# Substitutions in a nanobody aimed at a DNA alkylation repair enzyme

An aspartate on a helix near the target's N-terminus is the most distinctive residue of this site, with side-chain and backbone hydrogen bond donors from the starting nanobody gathered around it. The target is a DNA alkylation repair enzyme from Actinomycetes, possibly just one domain of it. All structures and binding outcomes here are computed, and none has been tested by experiment.

Target sequence: MTNSTQEIQQDLEDLSGHTILAVNEKHGDDHSVNLTKLRAVAKQLKKNHPLALELWATGDSNARLLALLIARTKEFSATELDTMLRESRTPKVRDWLVNYHVKNPRTLSSCAGTGSGRWTRM

Starting nanobody: QVQLAESGGGLVQPGGSLRLSCSASGGDFSFSLMGWYRQAPGKQRELVASILSKTTGLTNYADSVKGRFTISRDNVEKRVYLEMNNLKPEDTAVYYCNANRGDDEYWGQGTQVTVSS

Numbering is sequential along each chain and follows no antibody scheme. The central aspartate is target D11, which shares its helix with E7, I8, Q10, D14 and L15. The nanobody's CDR1 and CDR2 meet this helix, and CDR2 also reaches V41, Q44 and L45 on another. CDR3 contacts target D14, K37 and the stretch from G17 to I20.

Every substitution is in the nanobody. Each trial is compared with the parent sequence, meaning the best design up to that point.

## Trial 1: G102N/D104E

G102N/D104E in CDR3 greatly reduces predicted binding. N102 keeps the glycine's backbone hydrogen bonds to target D14 and K37, but E104 only grazes K37, where D104 made a backbone bond. Nanobody S32 also loses its hold on target D11 and D14. The larger side chains may shift the binder, though their effects cannot be separated.

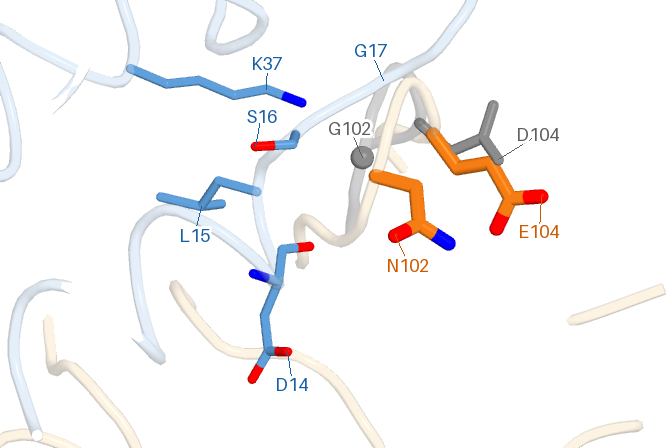
G102N/D104E near target D14, L15, S16, G17 and K37, with old side chains gray, new ones orange and target residues blue. Dashes in these pictures mark polar contacts in a single prediction; the text follows the consensus of the predictions, so the two can differ.

## Trial 2: N100R

With N100R, predicted binding is sharply reduced. The CDR3 asparagine rests against target K37, whereas the arginine variant has no reliable docked structure. A long, positive side chain beside a lysine plausibly brings both crowding and repulsion.

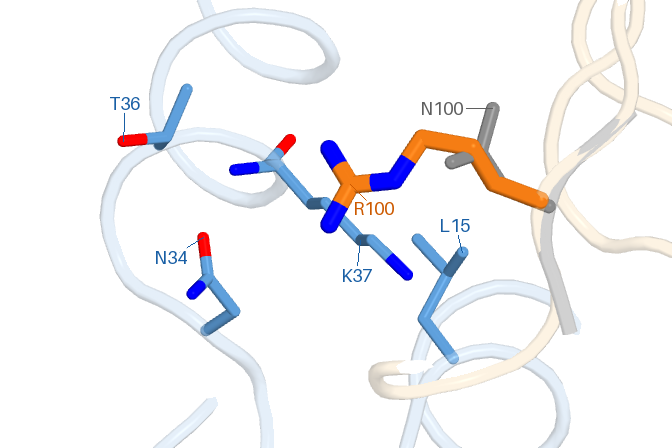
N100R laid onto the parent's pose, near target L15, N34, T36 and K37.

## Trial 3: T55N/G102Q

T55N/G102Q reduces predicted binding. In CDR2, T55 packs against target I8 and hydrogen bonds to its backbone and to D11. N55 bonds to D11 and D14 but leaves I8, while Q102 keeps its backbone bonds and adds contact with target S16. Losing threonine's fit against I8 may be the cost, but neither substitution is tested alone.

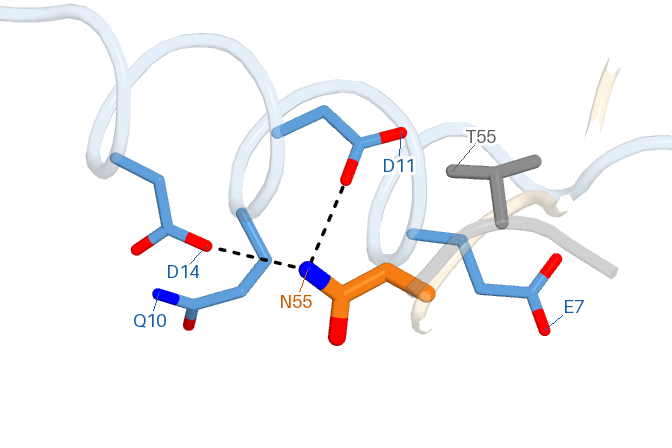
T55N near target E7, Q10, D11 and D14, with the old binder laid onto the new pose.

## Trial 4: L52Y/S53T

For L52Y/S53T in CDR2, predicted binding is heavily reduced. L52 lies among target D11, V41 and Q44, and the backbone of S53 bonds to D11. The variant cannot be placed with confidence. Tyrosine may be too large for the space between the helices, although threonine's added branch could also disturb the loop.

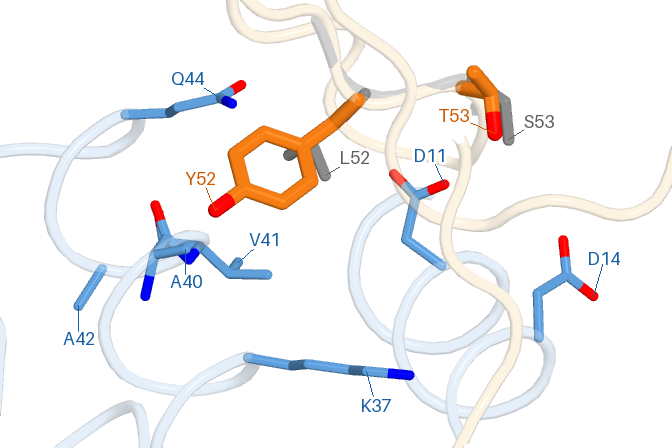
L52Y/S53T laid onto the parent's pose, near target D11, D14, K37, V41 and Q44.

## Trial 5: K54N

K54N leaves predicted binding reduced. The lysine lies along target E7, Q10 and D11, bonds to D11 through its backbone and forms a salt bridge with D14. Asparagine merely brushes D14, and neighboring T55 loses target I8. This acidic helix face appears to suit lysine's reach and charge.

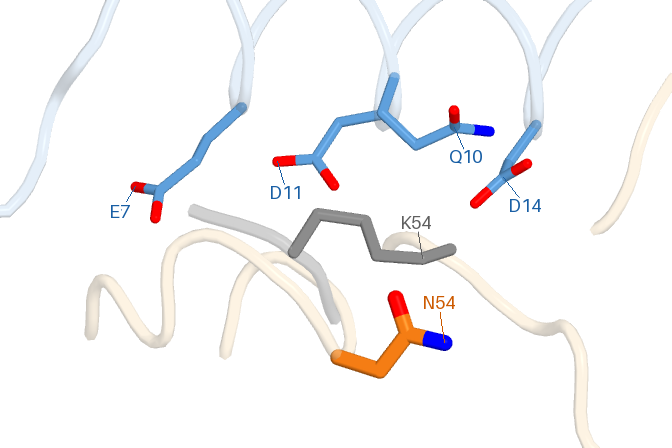
K54N near target E7, Q10, D11 and D14.

## Trial 6: S32N

Predicted binding under S32N is greatly reduced. The CDR1 serine hydrogen bonds to target D11 and sits against D14 and L15, but asparagine yields no trustworthy complex. Since both side chains can hydrogen bond, lack of room is the likelier explanation.

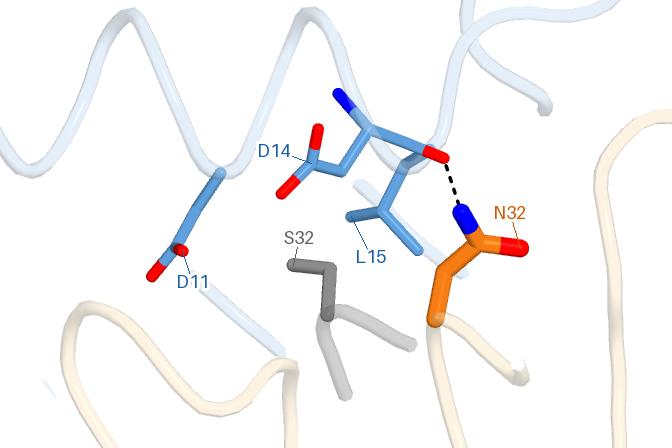
S32N near target D11, D14 and L15.

## Trial 7: T56G/D103Y

T56G/D103Y reduces predicted binding by a wide margin, and the docking becomes uncertain. In the parent, T56 hydrogen bonds to target E7, while D103 bonds to the backbone of H18, T19 and I20 and to the T19 side chain. A compact carboxylate suits such a row of donors, and tyrosine is unlikely to replace it. The glycine may contribute too.

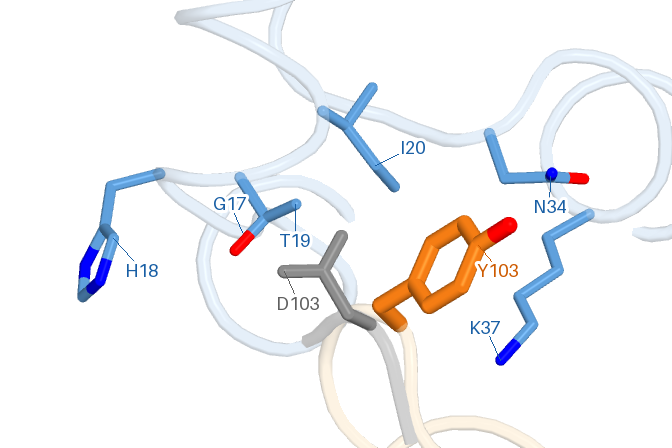
D103Y near target G17, H18, T19, I20 and K37.

## Trial 8: L58I/D103Y

Combining L58I with D103Y also leaves predicted binding far reduced. The parent's L58 touches target L45 and D103 holds the G17 to I20 stretch, but the variant has no dependable pose. D103Y is shared with the previous trial, which makes it the main suspect without clearing isoleucine.

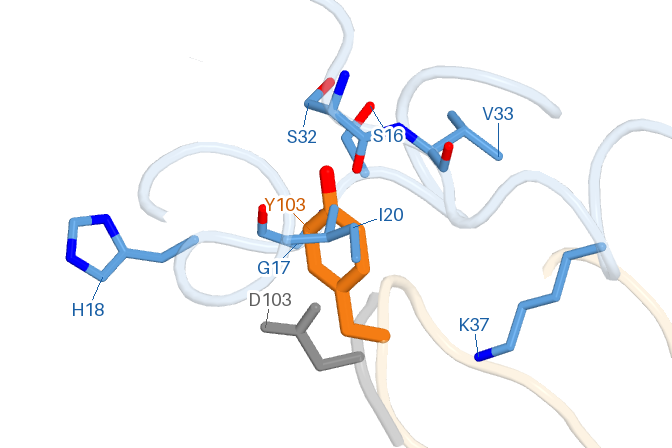
D103Y laid onto the parent's pose, near target S16, G17, H18, I20 and K37.

## Trial 9: S50D/T56K

With S50D/T56K in CDR2, predicted binding is improved. D50 keeps serine's hydrogen bond to target Q44 and adds a backbone one, while K56 only skims E7, which T56 had bonded. Target K37 changes partners, trading the backbones of G102 and D104 for a hydrogen bond with N100 and a salt bridge with E105.

That charge pairing may help, but the gain cannot be assigned to either substitution. Both enter the parent sequence.

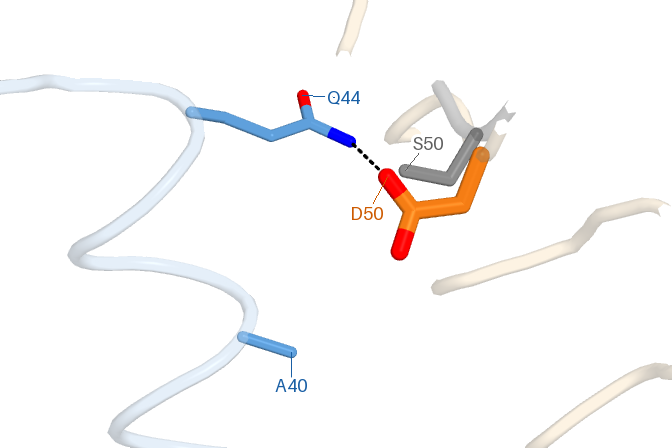
S50D near target A40 and Q44.

## Trial 10: D50L

D50L greatly reduces predicted binding. Leucine makes only glancing contact with target A40 and Q44, losing the aspartate's hydrogen bonds to Q44. The salt bridge from E105 to target K37 also disappears. The glutamine's amide seems to need a polar partner here.

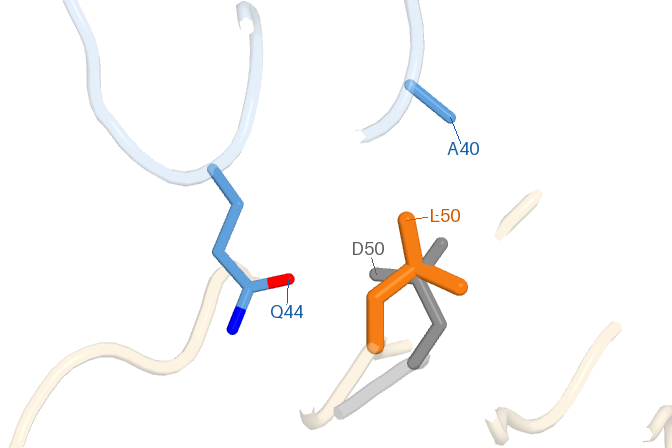
D50L near target A40 and Q44.

## Trial 11: D50S/T55G

After D50S/T55G, predicted binding is strongly reduced. S50 retains the bonds to target Q44, but G55 keeps only its backbone bond to D11, giving up the side-chain bond and the packing against I8. Target K37 returns to its earlier backbone partners. The missing threonine is a plausible cause, although the return to serine may share in it.

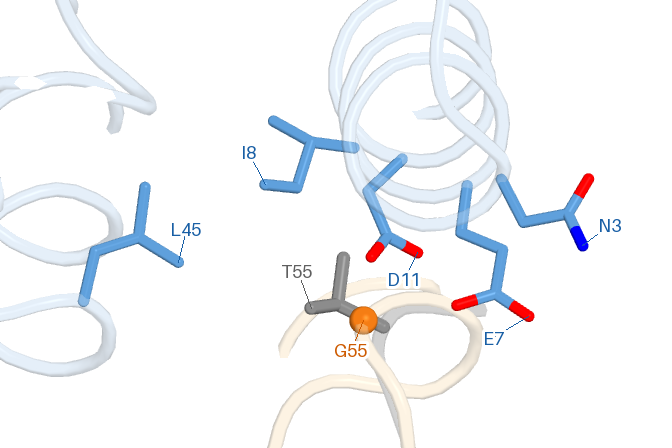
T55G near target E7, I8, D11 and L45.

## Trial 12: L58V

L58V improves predicted binding. Leucine touches target L45, whereas the shorter valine settles against Q44, and the backbone of nanobody T59 gains a hydrogen bond to that glutamine. A smaller hydrophobic side chain may let this strand approach the helix more closely. V58 joins the parent sequence.

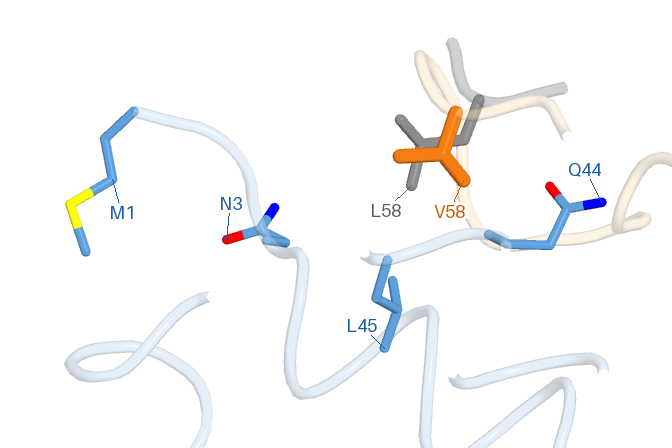
L58V near target Q44 and L45.

## Trial 13: S32A/D104H

For S32A/D104H, predicted binding is improved. Alanine gives up serine's hydrogen bonds to target D11 yet fits against D11, D14 and L15, and nanobody R101 gains contact with D14. Position 104 has no stable target contact before or after.

Small size seems to matter more than a hydroxyl at 32, though removing a negative charge at 104 could also help indirectly. Both substitutions are carried forward.

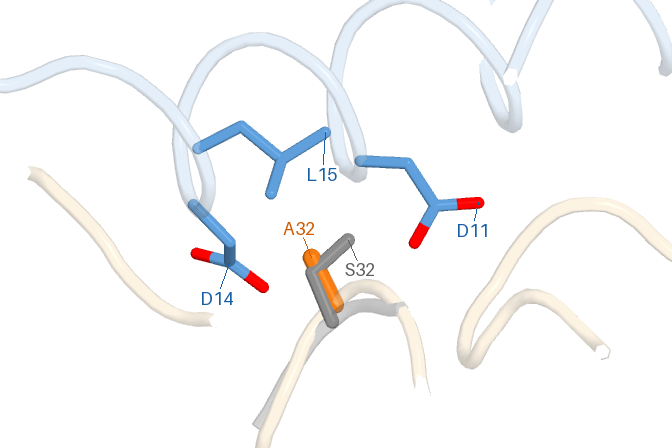
S32A near target D11, D14 and L15.

## Trial 14: S30E/T55L

S30E/T55L results in reduced predicted binding. In CDR1, S30 just reaches target D14, and E30 makes no lasting contact. L55 spreads over target S4, E7, I8 and L45 and keeps its backbone bond to D11, but lacks threonine's side-chain bonds to I8 and D11. Wider packing may not repay that loss, and a glutamate near the acidic helix could add to it.

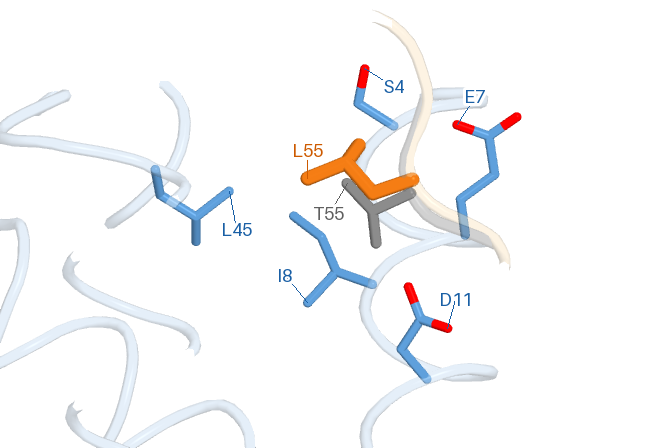
T55L near target S4, E7, I8, D11 and L45.

## Trial 15: A32K/D50N

Under A32K/D50N, predicted binding is severely reduced. The parent's A32 nestles against target D11, D14 and L15, and D50 bonds to Q44, but the variant finds no convincing placement. Lysine probably overfills the space despite the nearby acids, consistent with S32N. The part played by N50 is unresolved.

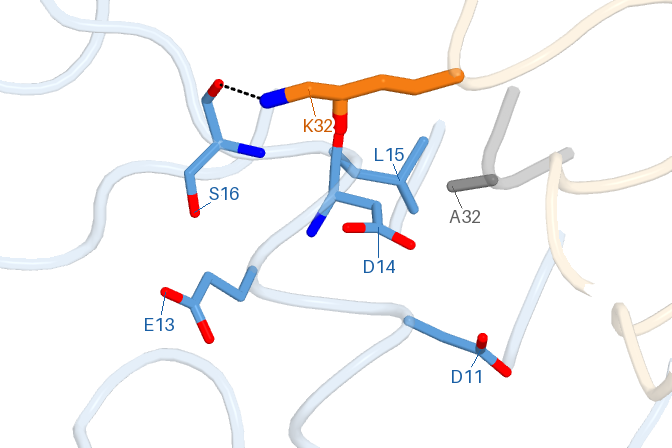
A32K near target D11, E13, D14, L15 and S16.

## Trial 16: V58P

V58P leaves predicted binding much reduced. Valine contacts both target Q44 and L45 in the current parent, while proline touches K46 instead. Nanobody N60 loses Q44, and K56 moves from target E7 toward M1 and N3. Proline's constrained backbone may pull this segment out of position.

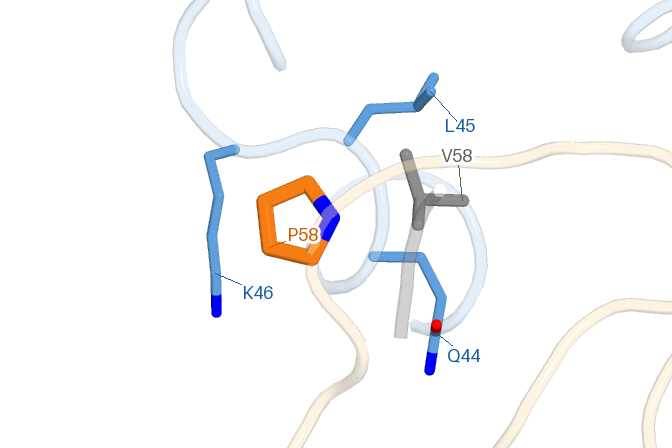
V58P near target Q44, L45 and K46.

## Trial 17: K56G

With K56G, predicted binding is reduced. In this parent, the backbone of K56 hydrogen bonds to target E7, which G56 hardly reaches. Glycine could form the same bond, so the contacts alone do not explain the loss. Added flexibility or the loss of positive charge near an acidic helix may be responsible.

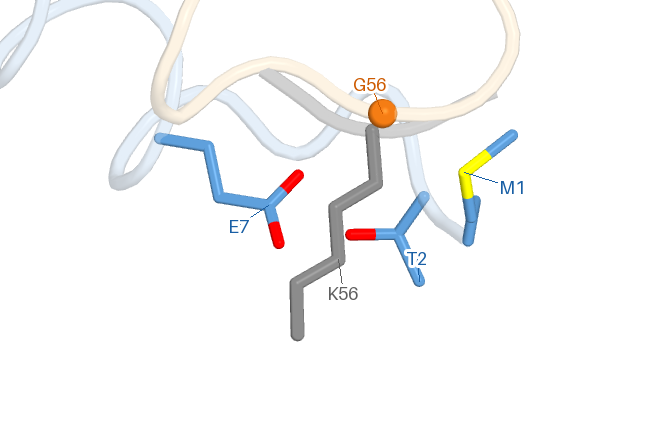
K56G near target M1, T2 and E7.

## The resulting design

The best design comes from trial 13 and carries S32A/S50D/T56K/L58V/D104H. Its predicted binding is greatly improved over the start, and its interface is modelled with confidence.

Final nanobody: QVQLAESGGGLVQPGGSLRLSCSASGGDFSFALMGWYRQAPGKQRELVADILSKTKGVTNYADSVKGRFTISRDNVEKRVYLEMNNLKPEDTAVYYCNANRGDHEYWGQGTQVTVSS

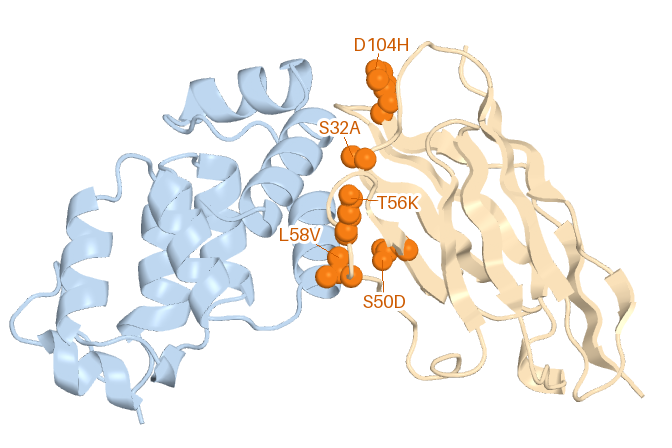
The whole final complex, with the target pale blue, the binder pale orange and side chains that differ from the start as orange spheres.

## What this target wants from a binder

Along the acidic helix, the predictions favor a very small residue at nanobody position 32, lysine at 54 to pair with target D14, and threonine at 55 to combine packing on I8 with hydrogen bonds to D11. Lysine is preferred to glycine at 56. The evidence for T55 comes only from paired substitutions.

Around target Q44 and L45, they favor a polar partner such as aspartate at 50 and a compact hydrophobic valine at 58. Leucine at 52 bridges the helices.

In CDR3, the favored arrangement has D103 bonding to the backbone of target H18 to I20, N100 and E105 meeting K37, and R101 and the G102 backbone engaging D14. Of these positions, only 100 is varied alone.

The predictions argue against asparagine at 32 or 54, leucine at 50, glycine at 56, proline at 58 and arginine at 100. Less certainly, they also disfavor lysine at 32 and tyrosine at 52 or 103.